Variants of a minibinder against Brucella abortus BruAb1_1472

The starting design is a 72-residue minibinder that lays a short strand alongside a strand of its target, the UPF0260 protein BruAb1_1472 from Brucella abortus biovar 1.

Starting design: QPNRFQFHVVSLAAYLLLKEEMREAERENPELFAFFRANKDDPEVRKRERAVKRRLMAKAKQRLAELRAAQQ

Target: MTDKPFWQTKNLNQLTRSEWESLCDGCGQCCLHKLQDEDTDEIYWTSVACTLLNPETCQCRDYPNRKKTVPDCIFLTPEIVDEVDWLPVTCAYRLVAEGSDLYWWHPLVSGSPETVHEAGISVRGKVTAFDHDMQDDDDYLDHMVTPDKIAR

The predicted pose of the binder on its target:
């Protein structure tokens, strides 16, 4: 009898902490700042990263203590995954919540943390500034990107 | 104001007008803008450039408000 992997058989609420953390593909997209247009409420992406994002590894420099440095950091939960529509279409949490399988480049499938970068999904090489370089919200406008440049 | 969890509320309409204001400002004073580009690593020059840009954004926002009022 062949056991299926946890991401094919479990709901997000059923994951252990270890399984939950392993599900992140390491793309870094959620650590980019977004804009909302005051007239249309539409969401736009920027290439401005959280101060804690390592733009080469696309990982948080201080994941355990990130709320101390970035109080507004979103701790993703199964409820948030179901409520929001701004997660990347490739995000593994979104895929599992929708009942979809992981892509070939996901580290759990490929066995390598590099395949998300090689597939062009991550923000590696796509970060143009950090939020610590910004002084007001209008500064982010110069860094607005189209969805196809950030894989969303 | 606290971040909306990495969301920033902006006016894209005002930003488009800012681009027009920036082009006009550069046409009126091309030497100043060339100075900004040549010295972009100098913190005092960056401070001056941000001040110019903030003033032009305020002008762009005022133009937008006037255009919208004229449509009523």
């Amino acid at each position: 009898m062949t056991d299926k992997p946890f991401w094919q058989t479990k709901n997000l609420n059923q994951l252990t902490r270890s399984e939950w953390e392993s599900l992140c593909d390491g793309c870094g997209q959620c650590c980019l700042h977004k804009l909302q247009d005051e007239d249309t409420d539409e969401i736009y992406w920027t290439s401005v990263a959280c101060t804690l994002l390592n733009p080469e590894t696309c990982q948080c420099r201080d994941y355990p203590n990130r709320k101390k440095t970035v109080p507004d950091c979103i701790f993703l939960t199964p409820e948030i995954v179901d409520e929001v529509d701004w997660l990347p279409v490739t995000c593994a949490y979104r895929l599992v919540a929708e009942g979809s399988d992981l892509y070939w480049w996901h580290p759990l499938v490929s066995g390598s943390p590099e395949t998300v970068h090689e597939a062009g999904i991550s923000v590696r090489g796509k970060v143009t500034a950090f939020d610590h370089d910004m002084q007001d919200d209008d500064d982010y406008l110069d860094h607005m990107v189209t969805p196809d440049k950030i894989a969303r | 104001q606290p971040n909306r969890f990495q969301f920033h509320v902006v006016s894209l309409a005002a930003y488009l007008l800012l681009k027009e204001e920036m082009r006009e400002a550069e046409r009126e004073n091309p030497e100043l803008f060339a100075f900004f580009r040549a010295n972009k690593d100098d913190p005092e020059v960056r401070k001056r450039e941000r001040a110019v840009k903030r003033r032009l954004m305020a002008k762009a926002k005022q133009r937008l408000a006037e255009l919208r009022a004229a449509q009523q």

Binder residues 6, 8 and 10 form backbone hydrogen bonds with target K34, Q36 and E38, while the binder's first and third helices meet the acidic region around target D137 to D142. All structures and effects here are computed predictions, judged at the interface, rather than measurements. Each variant is made from the baseline, the best design so far.

Binder Q6 pairs with target K34, and binder H8 hydrogen-bonds to target H33 and D137 while resting against Y140. If the baseline acquires Q6M/H8Q, which way would predicted binding move?

Result: Sharply downward. No reliable bound arrangement emerges. Losing the histidine ring is the suspected cause, though the two mutations are not separated.

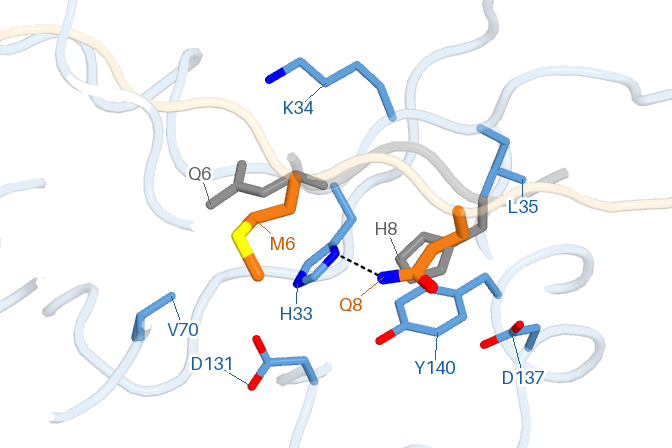
Q6M/H8Q near target H33, K34 and D137, with old side chains gray, new ones orange and target residues blue. In every panel, a dashed line is a polar contact in that particular model; the discussion ignores those that don't recur across predictions.

Binder F7 touches target K34, I43 and W86, binder S11 touches target E38, and binder L12 lies against target D37, Y44 and M144. Is F7Y/S11K/L12N predicted to bind more tightly or more loosely?

Result: Far more loosely. The binder cannot be placed with confidence, perhaps because two hydrophobic contact residues become more polar.

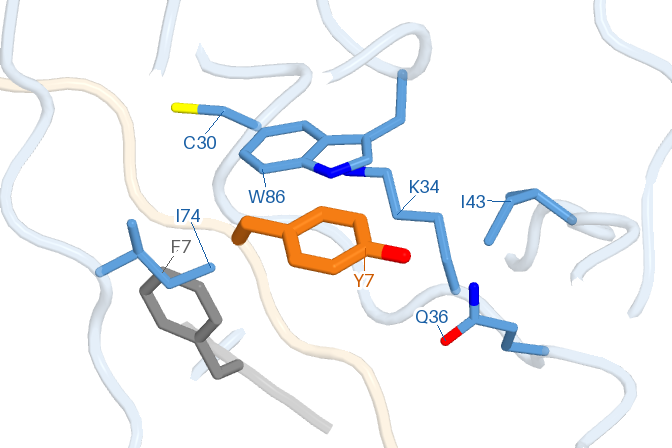
F7Y near target K34, I43 and W86, with the old binder overlaid on the new pose.

Along the strand from binder H8, V10 nestles against target L35, D137 and L141. If we introduce H8V/V10K, should we expect improvement?

Result: No, expect a steep decline, with no dependable pose. Valine cannot make histidine's side-chain hydrogen bonds, and lysine brings charge to a leucine patch; either could be responsible.

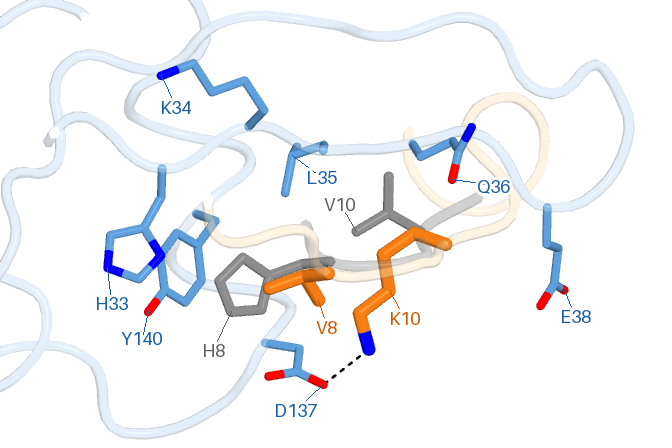
H8V/V10K near target H33, L35 and D137.

Binder N3 grazes target D72, binder Q6 pairs with target K34, and binder V9 touches target E38. Does N3D/Q6M/V9S strengthen predicted binding?

Result: No, it stays about the same. Binder D3 forms a salt bridge with target R66, and binder M6 meets target H33 and C50. The pose shifts and other contacts fade, possibly cancelling these gains. Since Q6M is tolerated here, H8Q looks the likelier cause of the Q6M/H8Q decline.

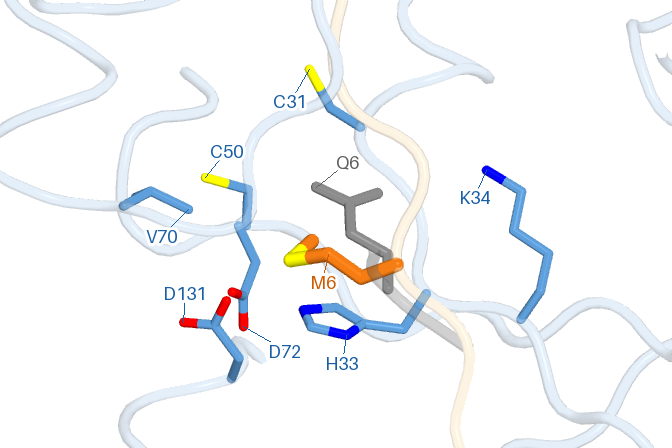
Q6M near target H33, K34 and C50.

Binder H8, Y15 and R50 hydrogen-bond to target D137, D142 and Q135, respectively. Which direction does modelled binding move with H8E/Y15I/R50N?

Result: Far downward, leaving no trustworthy pose. Glutamate may be repelled by target D137, although all three variants that replace binder H8 fare badly, whatever the charge.

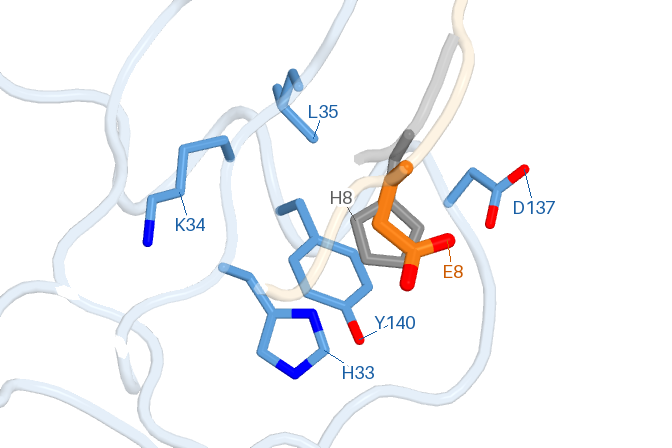
H8E near target H33, D137 and Y140.

Binder F5 rests on target D72, binder Q6 pairs with target K34, and binder V9 touches target E38. Does predicted binding get worse or better with F5P/Q6G/V9R?

Result: Better, and this becomes the baseline. Binder R9 adds a hydrogen bond to target Q36 and a salt bridge to D41. Binder P5 reaches target I74, and binder G6 keeps the backbone pairing. A positive charge beside acidic residues plausibly helps, but its share is not isolated.

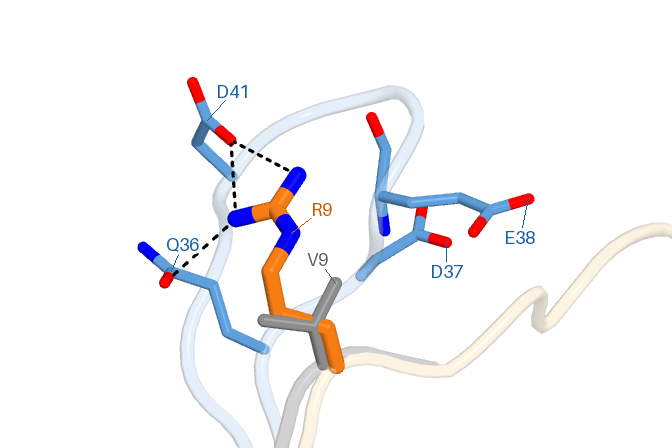
V9R near target Q36, E38 and D41.

Binder P2 has no lasting contact, while F7 sits against target K34, I43 and W86. Were the baseline to acquire P2L/F7M, where would predicted binding go?

Result: Probably nowhere. Binder L2 touches target H33 and D131, and binder M7 keeps the ring's partners while adding target Q36. Flexible, hydrophobic methionine seems an adequate substitute.

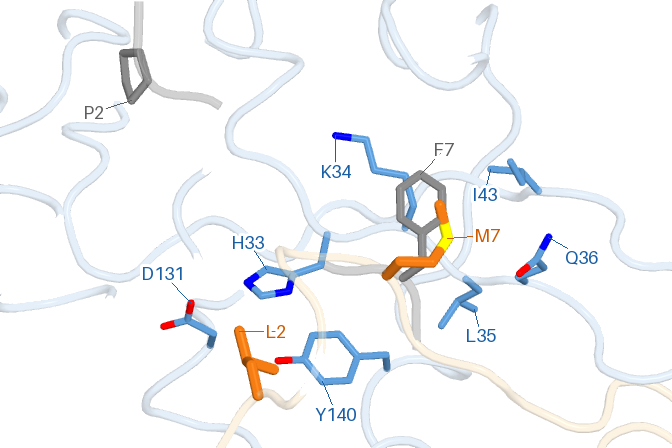
P2L/F7M near target H33, K34, I43 and D131.

Binder P2 lacks a steady partner, whereas L12 fits against target D37, Y44 and M144. Is P2V/L12W modelled as a tighter or a looser binder?

Result: Much looser. Binder V2 finds a hydrophobic patch including target L76 and W86, but binder W12 trades packing against target D37 and Y44 for L141. Tryptophan may be too bulky for leucine's place.

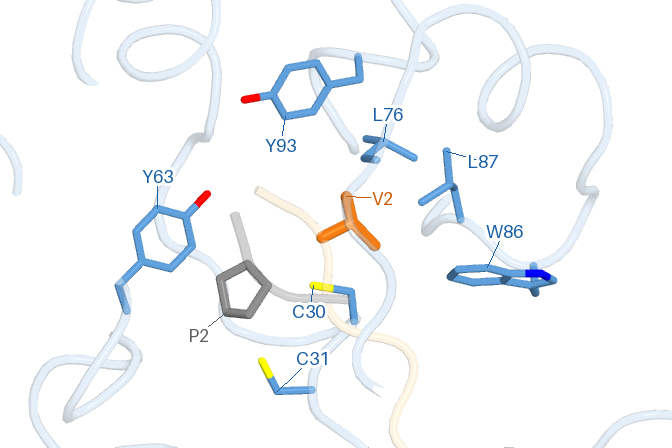
P2V near target C30, L76, W86 and L87.

Binder F7 lies against target I43 and W86, binder L16 makes no regular contact, and binder R50 touches target Q135. Should we expect F7M/L16E/R50Y to improve the binder?

Result: No, expect no meaningful change. Binder M7 lies along target K34 to Q36 and I43, while binder Y50 touches target M134 and D139 and hydrogen-bonds to H143. These contacts may merely replace those given up.

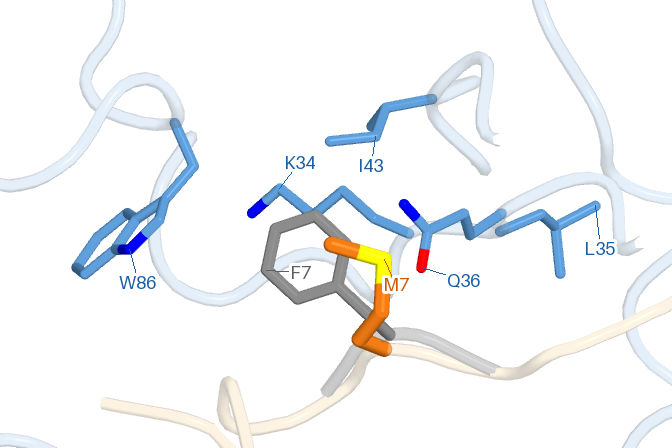
F7M near target K34, L35, Q36 and I43.

Binder F7 and R50 have those same baseline partners, and binder E49 has no steady one. Does F7M/E49H/R50Y strengthen predicted binding?

Result: Yes, and all three mutations carry forward. Binder M7 sits as in the previous variant, while Y50 touches target Q135 and hydrogen-bonds to D139. The two variants differ only at binder positions 16 and 49, neither in steady contact. Less negative charge may suit this acidic target surface.

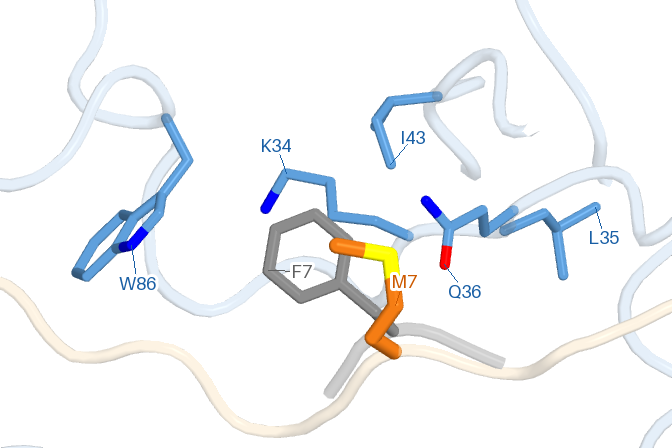
F7M near target L35, Q36, I43 and W86.

Binder N3 touches target C31 and C73, binder L12 reaches target Y44 and M144, and binder Y50 bonds to target D139. Which way does computed binding move with N3F/L12V/Y50L?

Result: Downward. Binder F3 adds packing with target C60 and R66, but binder V12 loses target M144, and binder L50 only brushes target D139. The shorter reach and missing hydroxyl probably outweigh the gain.

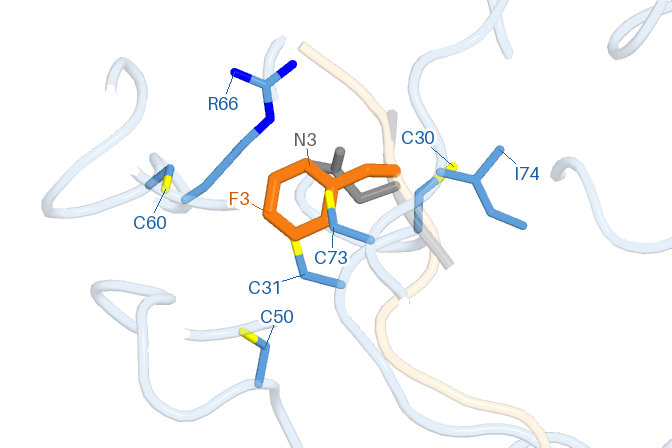
N3F near target C31, C60, R66 and C73.

Binder P2 touches target L76 and Y93, binder N3 target C31 and C73, and binder R4 target I74 and W86. Is predicted binding worse or better with P2L/N3P/R4N?

Result: Most likely neither. The new residues settle on target E83, V84 and W86, suggesting that the binder's tail has several comparable resting places.

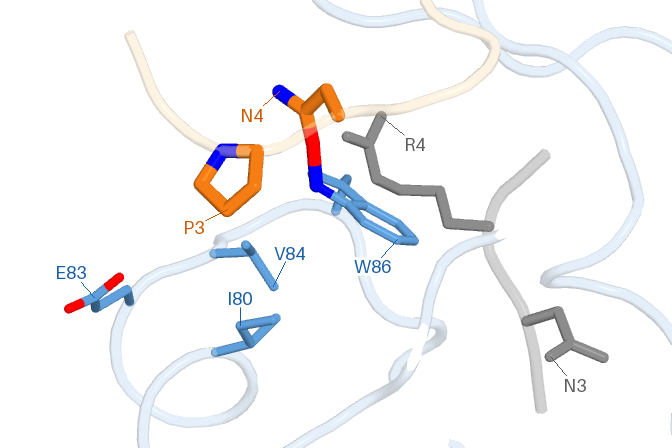
N3P/R4N near target V84 and W86, with the old binder overlaid on the new pose.

In the binder's third helix, R54 forms a salt bridge with target D136, and binder A60 has no consistent contact. If the baseline takes on R54K/A60G, which way would predicted binding move?

Result: Downward. Binder K54 pairs with both target D136 and D139, so the contacts do not explain the decline. Glycine may destabilize the helix.

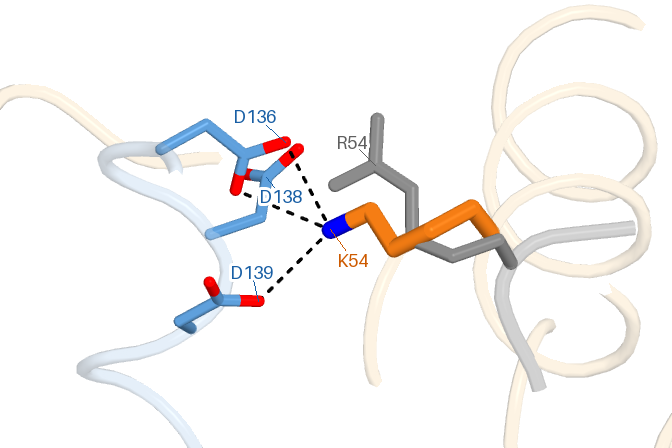
R54K near target D136, D138 and D139.

Binder N3 touches target C31 and C73, binder V10 fits against target L35 and L141, and binder A13 skims target D39. Is N3L/V10H/A13K expected to bind more tightly or more loosely?

Result: Far more loosely, with no convincing pose. As with V10K, a larger polar residue may disrupt the leucine patch, though neither mutation is tested alone.

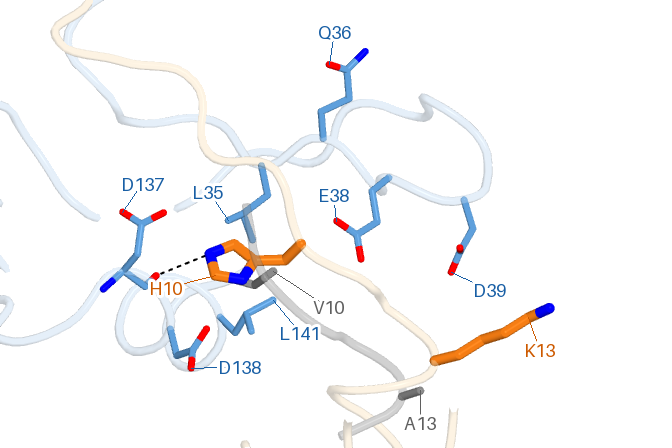
V10H/A13K near target L35, D39 and L141.

Binder R4 leans on target I74 and W86, and binder Y15 hydrogen-bonds to target D142 and the L141 backbone. If we introduce R4V/Y15W, should we expect improvement?

Result: No, expect little change. The pose shifts, binder V4 retains target W86, and binder W15 covers target L141 and M144. Broader aromatic packing may offset the lost hydrogen bonds.

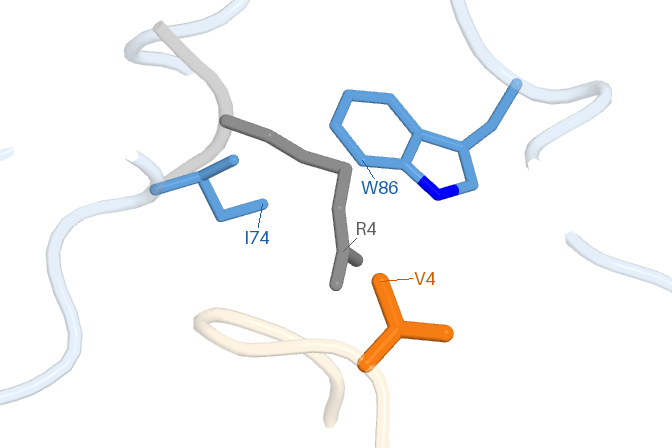
R4V near target I74 and W86, with the old binder overlaid on the new pose.

Binder R46 has no stable contact, while R54 pairs with target D136. Does R46K/R54K strengthen modelled binding?

Result: Yes, slightly, making this the baseline. Binder K46 remains unpartnered, and K54 bridges target D136 and D139, a plausible source of the gain. This also points to A60G as the liability in R54K/A60G.

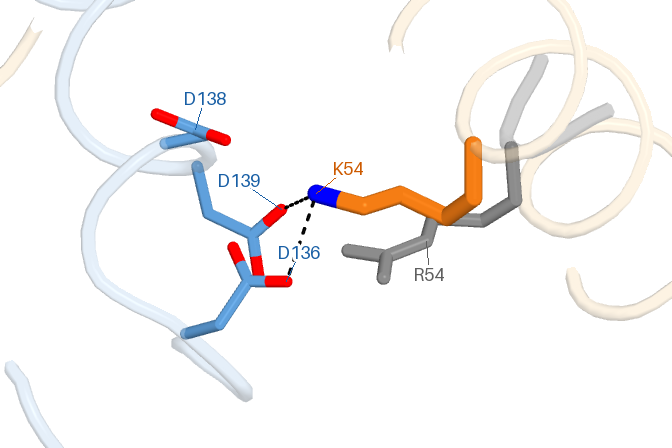
R54K beside target D136 and D139.

Binder Q1 touches target Y63 and L76, binder G6 pairs with target K34, and binder M7 lies along target K34 to Q36 and I43. Which direction does predicted binding move with Q1Y/G6Y/M7N?

Result: It stays about flat. Binder Y1 meets target V84 and W86, and binder Y6 spreads over target C31 to H33, C50 and V70. This may compensate for binder N7, which hardly reaches the target.

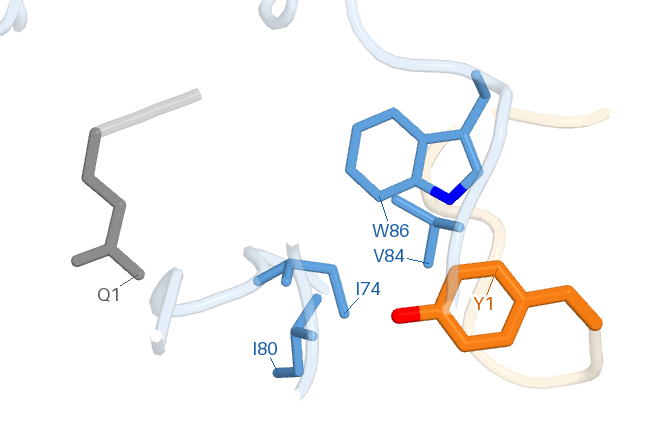
Q1Y near target V84 and W86, with the old binder overlaid on the new pose.

The best design overall carries F5P/Q6G/F7M/V9R/R46K/E49H/R50Y/R54K and is predicted to bind far better than the start, with a confidently modelled interface.

Final design: QPNRPGMHRVSLAAYLLLKEEMREAERENPELFAFFRANKDDPEVKKRHYAVKKRLMAKAKQRLAELRAAQQ

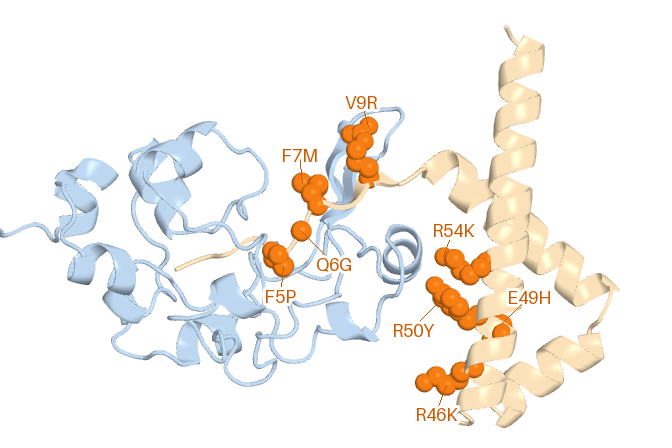
The final complex, with the target pale blue, the binder pale orange and side chains that differ from the start as orange spheres.

The predictions favor a paired binder strand with histidine at position 8 for target H33 and D137 and a compact hydrophobic residue at 10 for target L35 and L141, followed by leucine at 12 for target Y44 and M144. Binder position 7 accepts phenylalanine or methionine, and 15 accepts tyrosine or tryptophan. Around this core, they favor partners for the target's acidic residues: arginine at 9, tyrosine at 50 and lysine at 54, alongside the unvaried salt bridges of binder K53, K61 and R68.

Extra contacts from the binder's tail bring no consistent predicted benefit. Since the mutations come in groups, individual preferences remain inferences, but the predictions argue against replacing binder H8, placing large polar residues at 10, changing the size or polarity of binder L12, or putting glycine in the third helix.